# Redesigning a minibinder against a Geobacter lipoprotein

The target is a Geobacter lipoprotein, or possibly one domain of it: MRKGLSAIVVGIALLGLDPCLPSDGVRGESGGGIIVPGQRIERFSIGDPAPDNRTLRTIRKSKGIGITTAGGIIGRITVSSPRYEVERNRLKAGATLAEVLRFYGRGEKTMKGSVIVLTYADQGVEFVIDPADERVRSITVFRPVVQKPSAEQYRKLYEHREKLKAK

The starting design is a 76-residue minibinder: SKEPIMLYPEPGLSREEQLKKWFSMVDRNGAEKFAAIWMDGEEAKSKEFKSKKELKKFIKKMYSLGYTNILLVPMD

Predicted structure:
Amino acid sequence: MRKGLSAIVVGIALLGLDPCLPSDGVRGESGGGIIVPGQRIERFSIGDPAPDNRTLRTIRKSKGIGITTAGGIIGRITVSSPRYEVERNRLKAGATLAEVLRFYGRGEKTMKGSVIVLTYADQGVEFVIDPADERVRSITVFRPVVQKPSAEQYRKLYEHREKLKAK
Amino acid sequence: SKEPIMLYPEPGLSREEQLKKWFSMVDRNGAEKFAAIWMDGEEAKSKEFKSKKELKKFIKKMYSLGYTNILLVPMD
Repeated sequence: MRKGLSAIVVGIALLGLDPCLPSDGVRGESGGGIIVPGQRIERFSIGDPAPDNRTLRTIRKSKGIGITTAGGIIGRITVSSPRYEVERNRLKAGATLAEVLRFYGRGEKTMKGSVIVLTYADQGVEFVIDPADERVRSITVFRPVVQKPSAEQYRKLYEHREKLKAK
Repeated sequence: SKEPIMLYPEPGLSREEQLKKWFSMVDRNGAEKFAAIWMDGEEAKSKEFKSKKELKKFIKKMYSLGYTNILLVPMD
């Protein structure tokens, strides 16, 4: 009969099994994945214990996911493949600078060698952009930063406040 | 209730959520007139506003321009 069993089998019979079964090779291991700004790419989360170096190399080679560690934990996660898309807005490698700005507004822009680095520190996401075509080469997630003024900036802001009050 | 307000982004909030929170902080303040003070490079700059409405428009504009640290000073 065409009951729920066929839905379980049919979806994965194309893929080999239902959604609850291993989807090895069927998800197109080269296929899509999710970028969650400030948190994770796929199953790799900022702040989790880092895999050992051999595992990190395997992840980069097999999934195209670069993981940078600090103090034994995952600090930054980078992808360059367009198969990875940012959750909700679907930004990916190959997106235009204009598309990034539409979703995130103006970010902190710096030049590093031959590329533009566009950082949204409060969101925990960063885009490397090729200035020649103004398209995203890679997307990095990291722990969002509380962007309080530095002590020096606090001092200057409050000195200016005192000038305003004196008038 | 008329204390200065130091605006800065909190981690993990969308830009829309961040603005909504900042606007709430302004609304709860007892002052109607404010100065906004921000850093432009190494120099502090300011602008005065006659109403919370005009102040909120400025905050939204500045956030979209990448100015994420703004000191709001009651001027009443």

The binder's strands lie against a target helix that presents Lys156, Leu157, His160 and Arg161. Its loops and helices reach the target's Pro144 to Pro149 loop, Asp122 and Gln123, and the stretch around Arg106. Throughout, residues numbered above 76 belong to the target and the rest to the binder.

All structures and outcomes here are computed from predicted interfaces, not measured. Each trial makes one or two substitutions in the incumbent, the best design so far, and is compared with it.

## Trial 1: T68N

Thr68 sits in a binder loop and has no steady contact with the target. In this model, T68N appears to leave the binder no better or worse at binding. Asn68 only grazes the target's Gln147, probably too lightly to matter. The starting design stays.

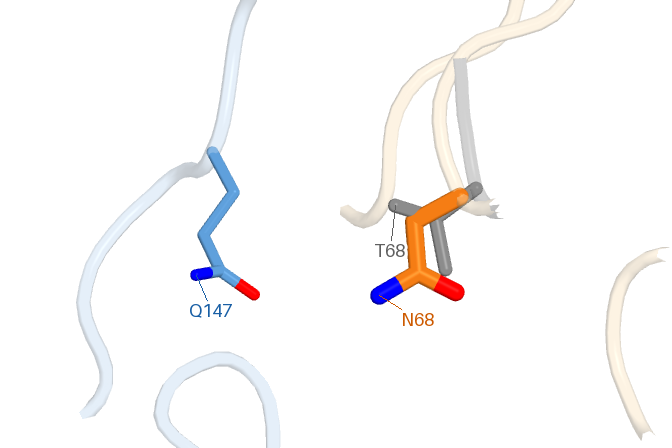
T68N beside the target's Gln147, with the old side chain in gray, the new one in orange and target residues in blue. Each close-up shows one of several predicted models, with close polar atoms joined by dashes; the text follows the consensus of the predictions, so the two can differ.

## Trial 2: E10M and I37L

Glu10, in a loop, brushes the target's Asp122, while Ile37 on strand 2 rests against Leu157, His160, Arg161 and Leu164. The predicted outcome for the pair is essentially no change in affinity, so neither is kept.

Met10 remains peripheral, and Leu37, an isomer of isoleucine, meets the same partners as before. Elsewhere, Arg15 gains a salt bridge to Asp122 and Tyr63 a hydrogen bond to Gln123, while Met6 and Ser46 lose some packing. These shifts may cancel.

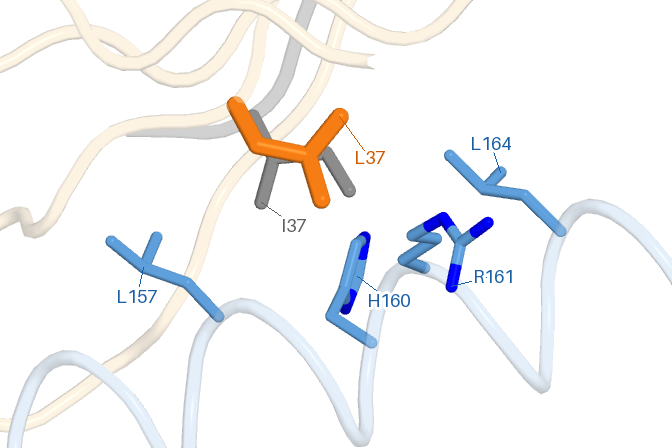
I37L with the target's Leu157, His160, Arg161 and Leu164.

## Trial 3: A44M and G66P

Ala44 on strand 3 lies against the target's His160, and Gly66, in a loop, skims Arg106. Together, A44M and G66P appear to impair predicted binding severely, and both are dropped.

The model cannot place this binder with confidence, so there are no reliable contacts to read. Methionine may crowd the helix, or proline may forbid a backbone shape that glycine allows.

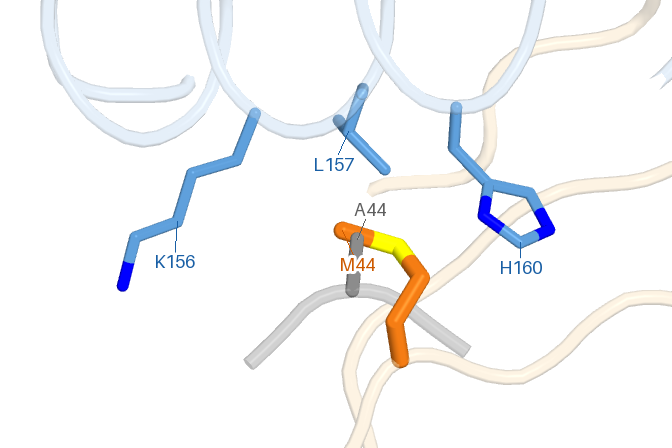
A44M with the target's Lys156, Leu157 and His160.

## Trial 4: P11A

Pro11, in the loop after strand 1, touches the target's Pro144 and Val146. Versus the incumbent, the P11A variant is predicted to be the stronger binder, and it takes over.

Ala11 meets Pro144 and Val145. Nearby, Tyr8 gains contact with Pro149 and Pro9 forms a backbone hydrogen bond with Gln147, although Tyr63 loses its bond to Asp122. Removing the rigid ring plausibly lets the binder's loop settle along the target's.

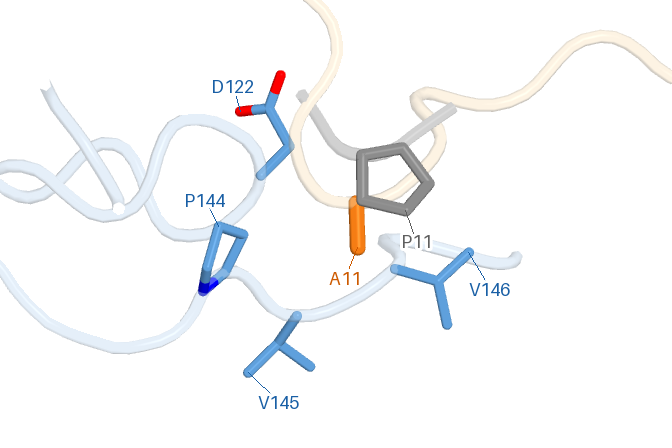
P11A with the target's Asp122, Pro144, Val145 and Val146.

## Trial 5: M6F and M39L

Met6 on strand 1 nestles among the target's Pro149, Tyr154 and Leu157. Met39 on strand 2 lies along Gln153, Lys156 and Leu157. As far as modelled binding goes, M6F with M39L is detrimental, and the incumbent stands.

Both new residues keep the old partners, and Phe6 adds Tyr158, but Tyr8 loses Pro149. Flexible methionine may fit better than a ring or a branched chain, though the blame cannot be divided.

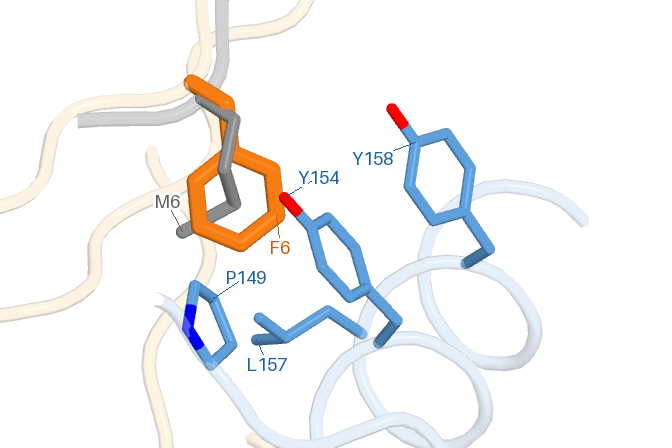
M6F with the target's Pro149, Tyr154, Leu157 and Tyr158.

## Trial 6: G12A

Gly12, in a loop, forms a backbone-to-backbone hydrogen bond with the target's Asp122. In this model, G12A appears to leave the binder worse at binding, so glycine stays. The bond survives, and the contacts do not explain the loss. The loop may need a conformation that any side chain strains.

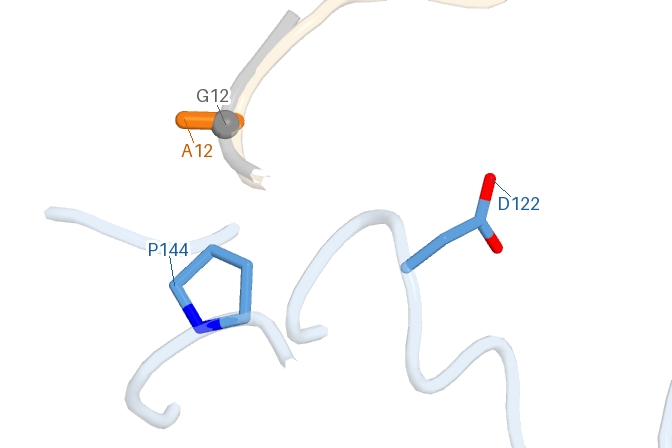
G12A with the target's Asp122 and Pro144.

## Trial 7: A44Y

Ala44, whose contact is the target's His160, now changes alone. The predicted outcome for A44Y is a loss of affinity, and it is discarded.

Tyr44 reaches Lys156 and Leu157 as well as His160, but the binder's Met39 loses its hold on Gln153, Lys156 and Leu157. The ring seems to displace a useful neighbor. A need for a small residue here would also fit trial 3.

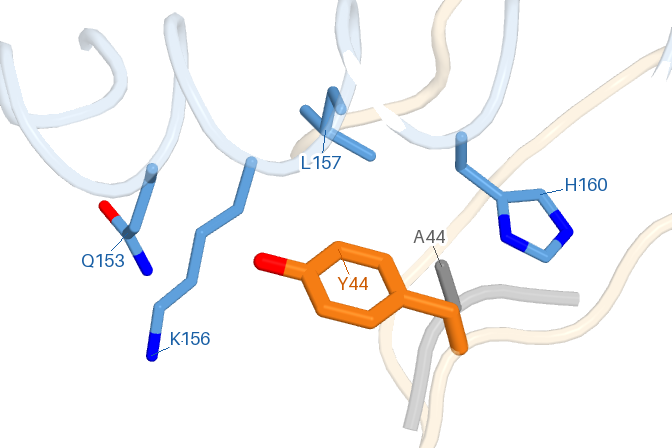
A44Y with the target's Gln153, Lys156, Leu157 and His160.

## Trial 8: L65F

Leu65 on helix 2 makes only glancing contact with the target's Arg106. L65F appears to impair binding in the model and is not kept. Phe65 is just as peripheral, so the interface offers no explanation. The larger ring might disturb the binder's own packing.

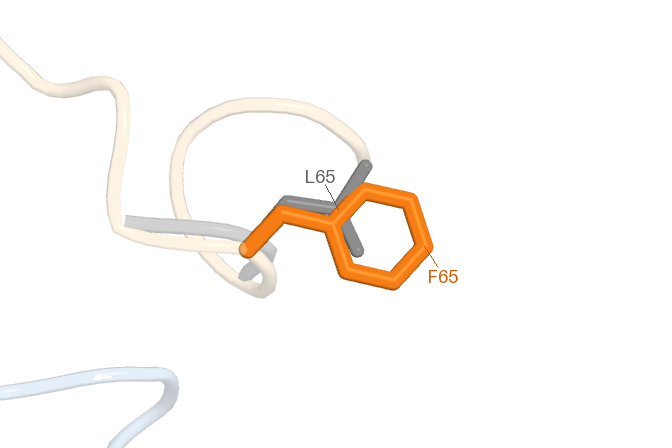
L65F, with no target residue close enough to be drawn.

## Trial 9: N69D and L71Y

Asn69, in a loop, hydrogen-bonds to the backbone of the target's Gln147 and touches Pro149. Leu71 on strand 4 sits against Leu157, Tyr158 and Arg161. Versus the incumbent, this variant is predicted to be the weaker binder and is set aside.

Asp69 keeps Pro149 but loses the hydrogen bond, as might be expected when an amide donor becomes a carboxylate. Tyr71 loses Tyr158, and Met39 slips off Gln153. Either substitution could be responsible.

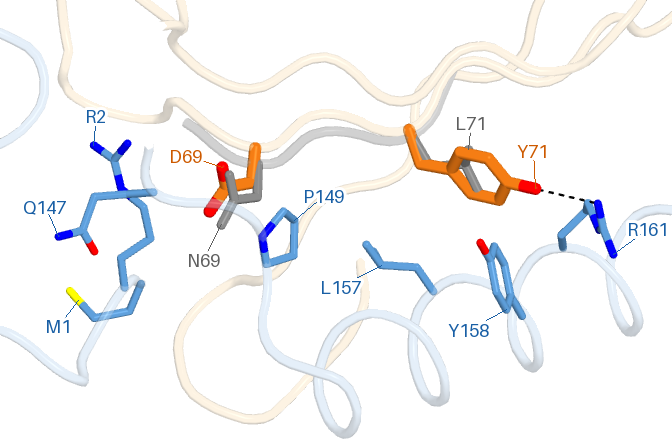
N69D and L71Y with target residues including Gln147, Pro149, Leu157, Tyr158 and Arg161.

## Trial 10: K45T

Lys45 on strand 3 just brushes the target's His160. As far as predicted binding goes, K45T is neutral, and lysine stays. Thr45 is similarly marginal. A new hydrogen bond from the Ala44 backbone to His160 and a salt bridge from Glu48 to Lys167 bring no clear benefit.

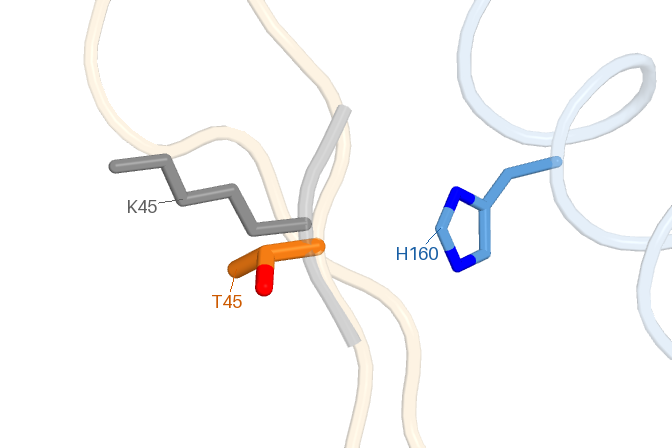
K45T with the target's His160.

## Trial 11: M39R

Met39 spans the target's Gln153, Lys156 and Leu157. In this model, M39R appears to leave the binder worse at binding, and the incumbent holds.

Of those partners, Arg39 keeps only Lys156, and it brings a positive charge close to that lysine. Repulsion and lost hydrophobic contact are the likely costs.

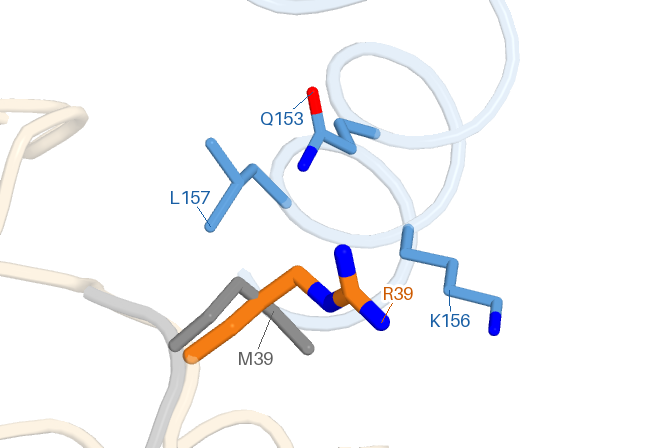
M39R with the target's Gln153, Lys156 and Leu157.

## Trial 12: E42Q

Glu42, in a loop, holds the target's Lys156 through a salt bridge and a backbone hydrogen bond. The predicted outcome for E42Q is no real change in affinity, so the incumbent is unchanged. Gln42 keeps the backbone bond and replaces the salt bridge with a hydrogen bond, which suggests the charge is dispensable.

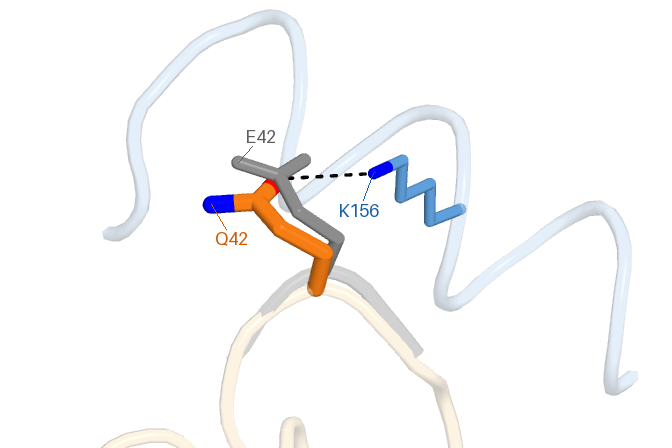
E42Q with the target's Lys156.

## Trial 13: P4D

Pro4, in the loop before strand 1, lightly touches the target's Arg161. P4D appears to improve predicted binding and joins P11A in the incumbent.

Asp4 lies against Arg161 and forms a salt bridge with it. That arginine is already flanked by the binder's Ile37, Leu71 and Val73, so an acid probably complements the hydrophobic contacts by pairing with its charged tip.

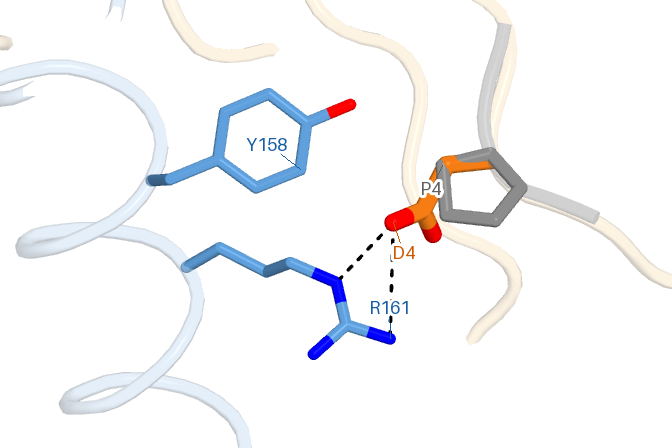
P4D with the target's Tyr158 and Arg161.

## Trial 14: V73A

Val73 on strand 4 presses against the target's Arg161 and Lys165. Versus the incumbent, the V73A variant is expected to be the weaker binder, so valine stays.

Ala73 scarcely reaches Arg161, and a new contact from Met75 to Lys165 apparently cannot compensate. Arginine and lysine have long nonpolar stems, which valine probably covers better.

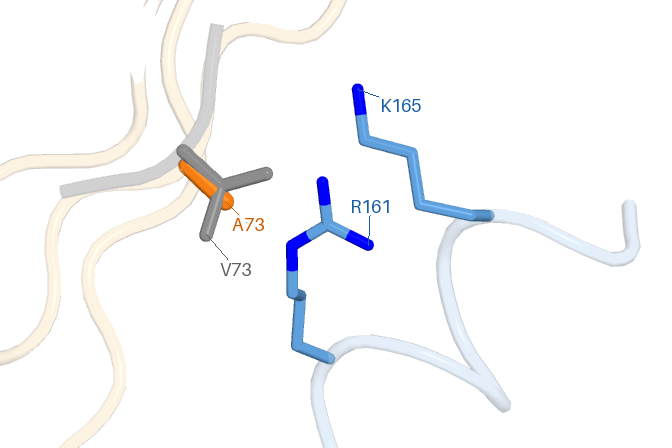
V73A with the target's Arg161 and Lys165.

## Trial 15: N69R

Asn69 bonds to the backbone of the target's Gln147 and rests on Pro149. As far as modelled binding goes, N69R is beneficial, and it is carried forward.

Arg69 hydrogen-bonds to the backbones of Gln147 and Lys148 and to the Gln147 side chain, while still touching Pro149. Tyr8 also gains Gln147, though Leu13 loses its bond to Gln123. This target loop seems to reward a long hydrogen-bond donor, consistent with the bond that aspartate lost in trial 9.

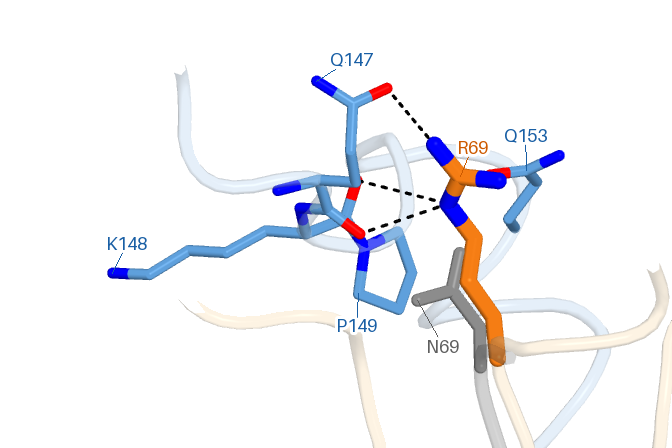
N69R with the target's Gln147, Lys148, Pro149 and Gln153.

## Trial 16: G12T and Y63V

Gly12 has its backbone bond to the target's Asp122, and Tyr63 on helix 2 now only grazes Asp122 and Gln123. In this model, G12T with Y63V appears to leave the binder far worse at binding, and both are rejected.

Neither new residue keeps steady contact, and Arg69 loses its hydrogen bonds to Gln147 and Lys148. Trial 6 makes Thr12 a suspect, but Val63 may contribute too.

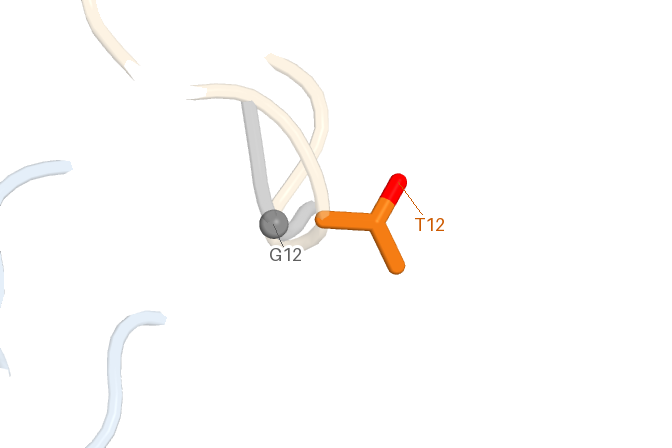
G12T, with the old binder laid onto the new pose and no target residue close enough to be drawn.

## Trial 17: E42Q and S64M

Glu42 pairs with the target's Lys156, and in this incumbent it also lies near the like-charged Glu152. Ser64 on helix 2 shares a backbone hydrogen bond with Arg106. The predicted outcome for E42Q with S64M is a gain of affinity, and both enter the incumbent.

Gln42 still bonds to Lys156, without the charge conflict. Met64 keeps the backbone bond and adds packing against Gly105, while Tyr63 gains a hydrogen bond to Gln123. The neutral E42Q result in trial 12 points toward Met64, but the background has changed since then, so either could be helping.

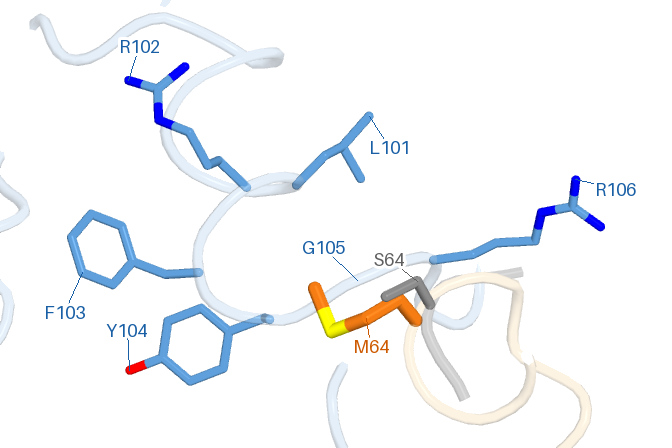
S64M with the target's Leu101 through Arg106.

## Trial 18: P9H

Pro9, in a loop, touches the target's Asp122 and Gln147 and bonds to the Gln147 backbone. P9H appears to impair predicted binding greatly, so proline stays.

His9 keeps those contacts and adds hydrogen bonds to Asp122 and Gln123, and Leu13 and Arg15 gain contacts too. However, Tyr63 loses Gln123, and Met64 lets go of Gly105 and Arg106. Histidine may pry helix 2 away, or the loop may miss proline's rigidity.

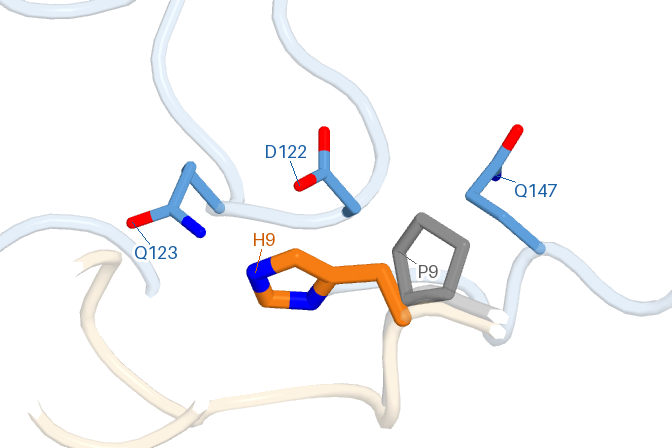
P9H with the target's Asp122, Gln123 and Gln147.

## The final design

The best design carries P4D, P11A, E42Q, S64M and N69R: SKEDIMLYPEAGLSREEQLKKWFSMVDRNGAEKFAAIWMDGQEAKSKEFKSKKELKKFIKKMYMLGYTRILLVPMD

It is predicted to bind far better than the starting design, and its interface is modelled with confidence.

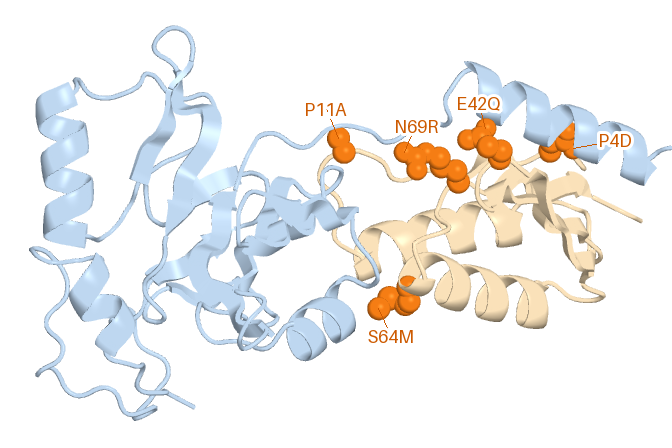
The final complex, with the target in pale blue, the binder in pale orange and the side chains that differ from the start as orange spheres.

## What this target wants

Along the target helix, the predictions favor a hydrophobic face made of Met6, Ile37, Met39, Leu71 and Val73, centered on Leu157 and the stem of Arg161. Position 44 seems best kept small beside His160. At the edges, they favor an acid at position 4 for Arg161, and accept glutamate or glutamine at 42 for Lys156.

Along the target's loops, they favor arginine at 69, donating hydrogen bonds to Gln147 and Lys148. Tyr8, Pro9, Ala11 and Gly12 follow the surface from Pro149 to Asp122. On helix 2, methionine at 64 covers Gly105, though its benefit was never isolated.

The predictions argue against a positive charge at 39, shrinking Val73, aromatic bulk at 44 or 65, and replacing Pro9 or Gly12. As A44Y and P9H suggest, a side chain's new contacts are worth little if its neighbors lose theirs.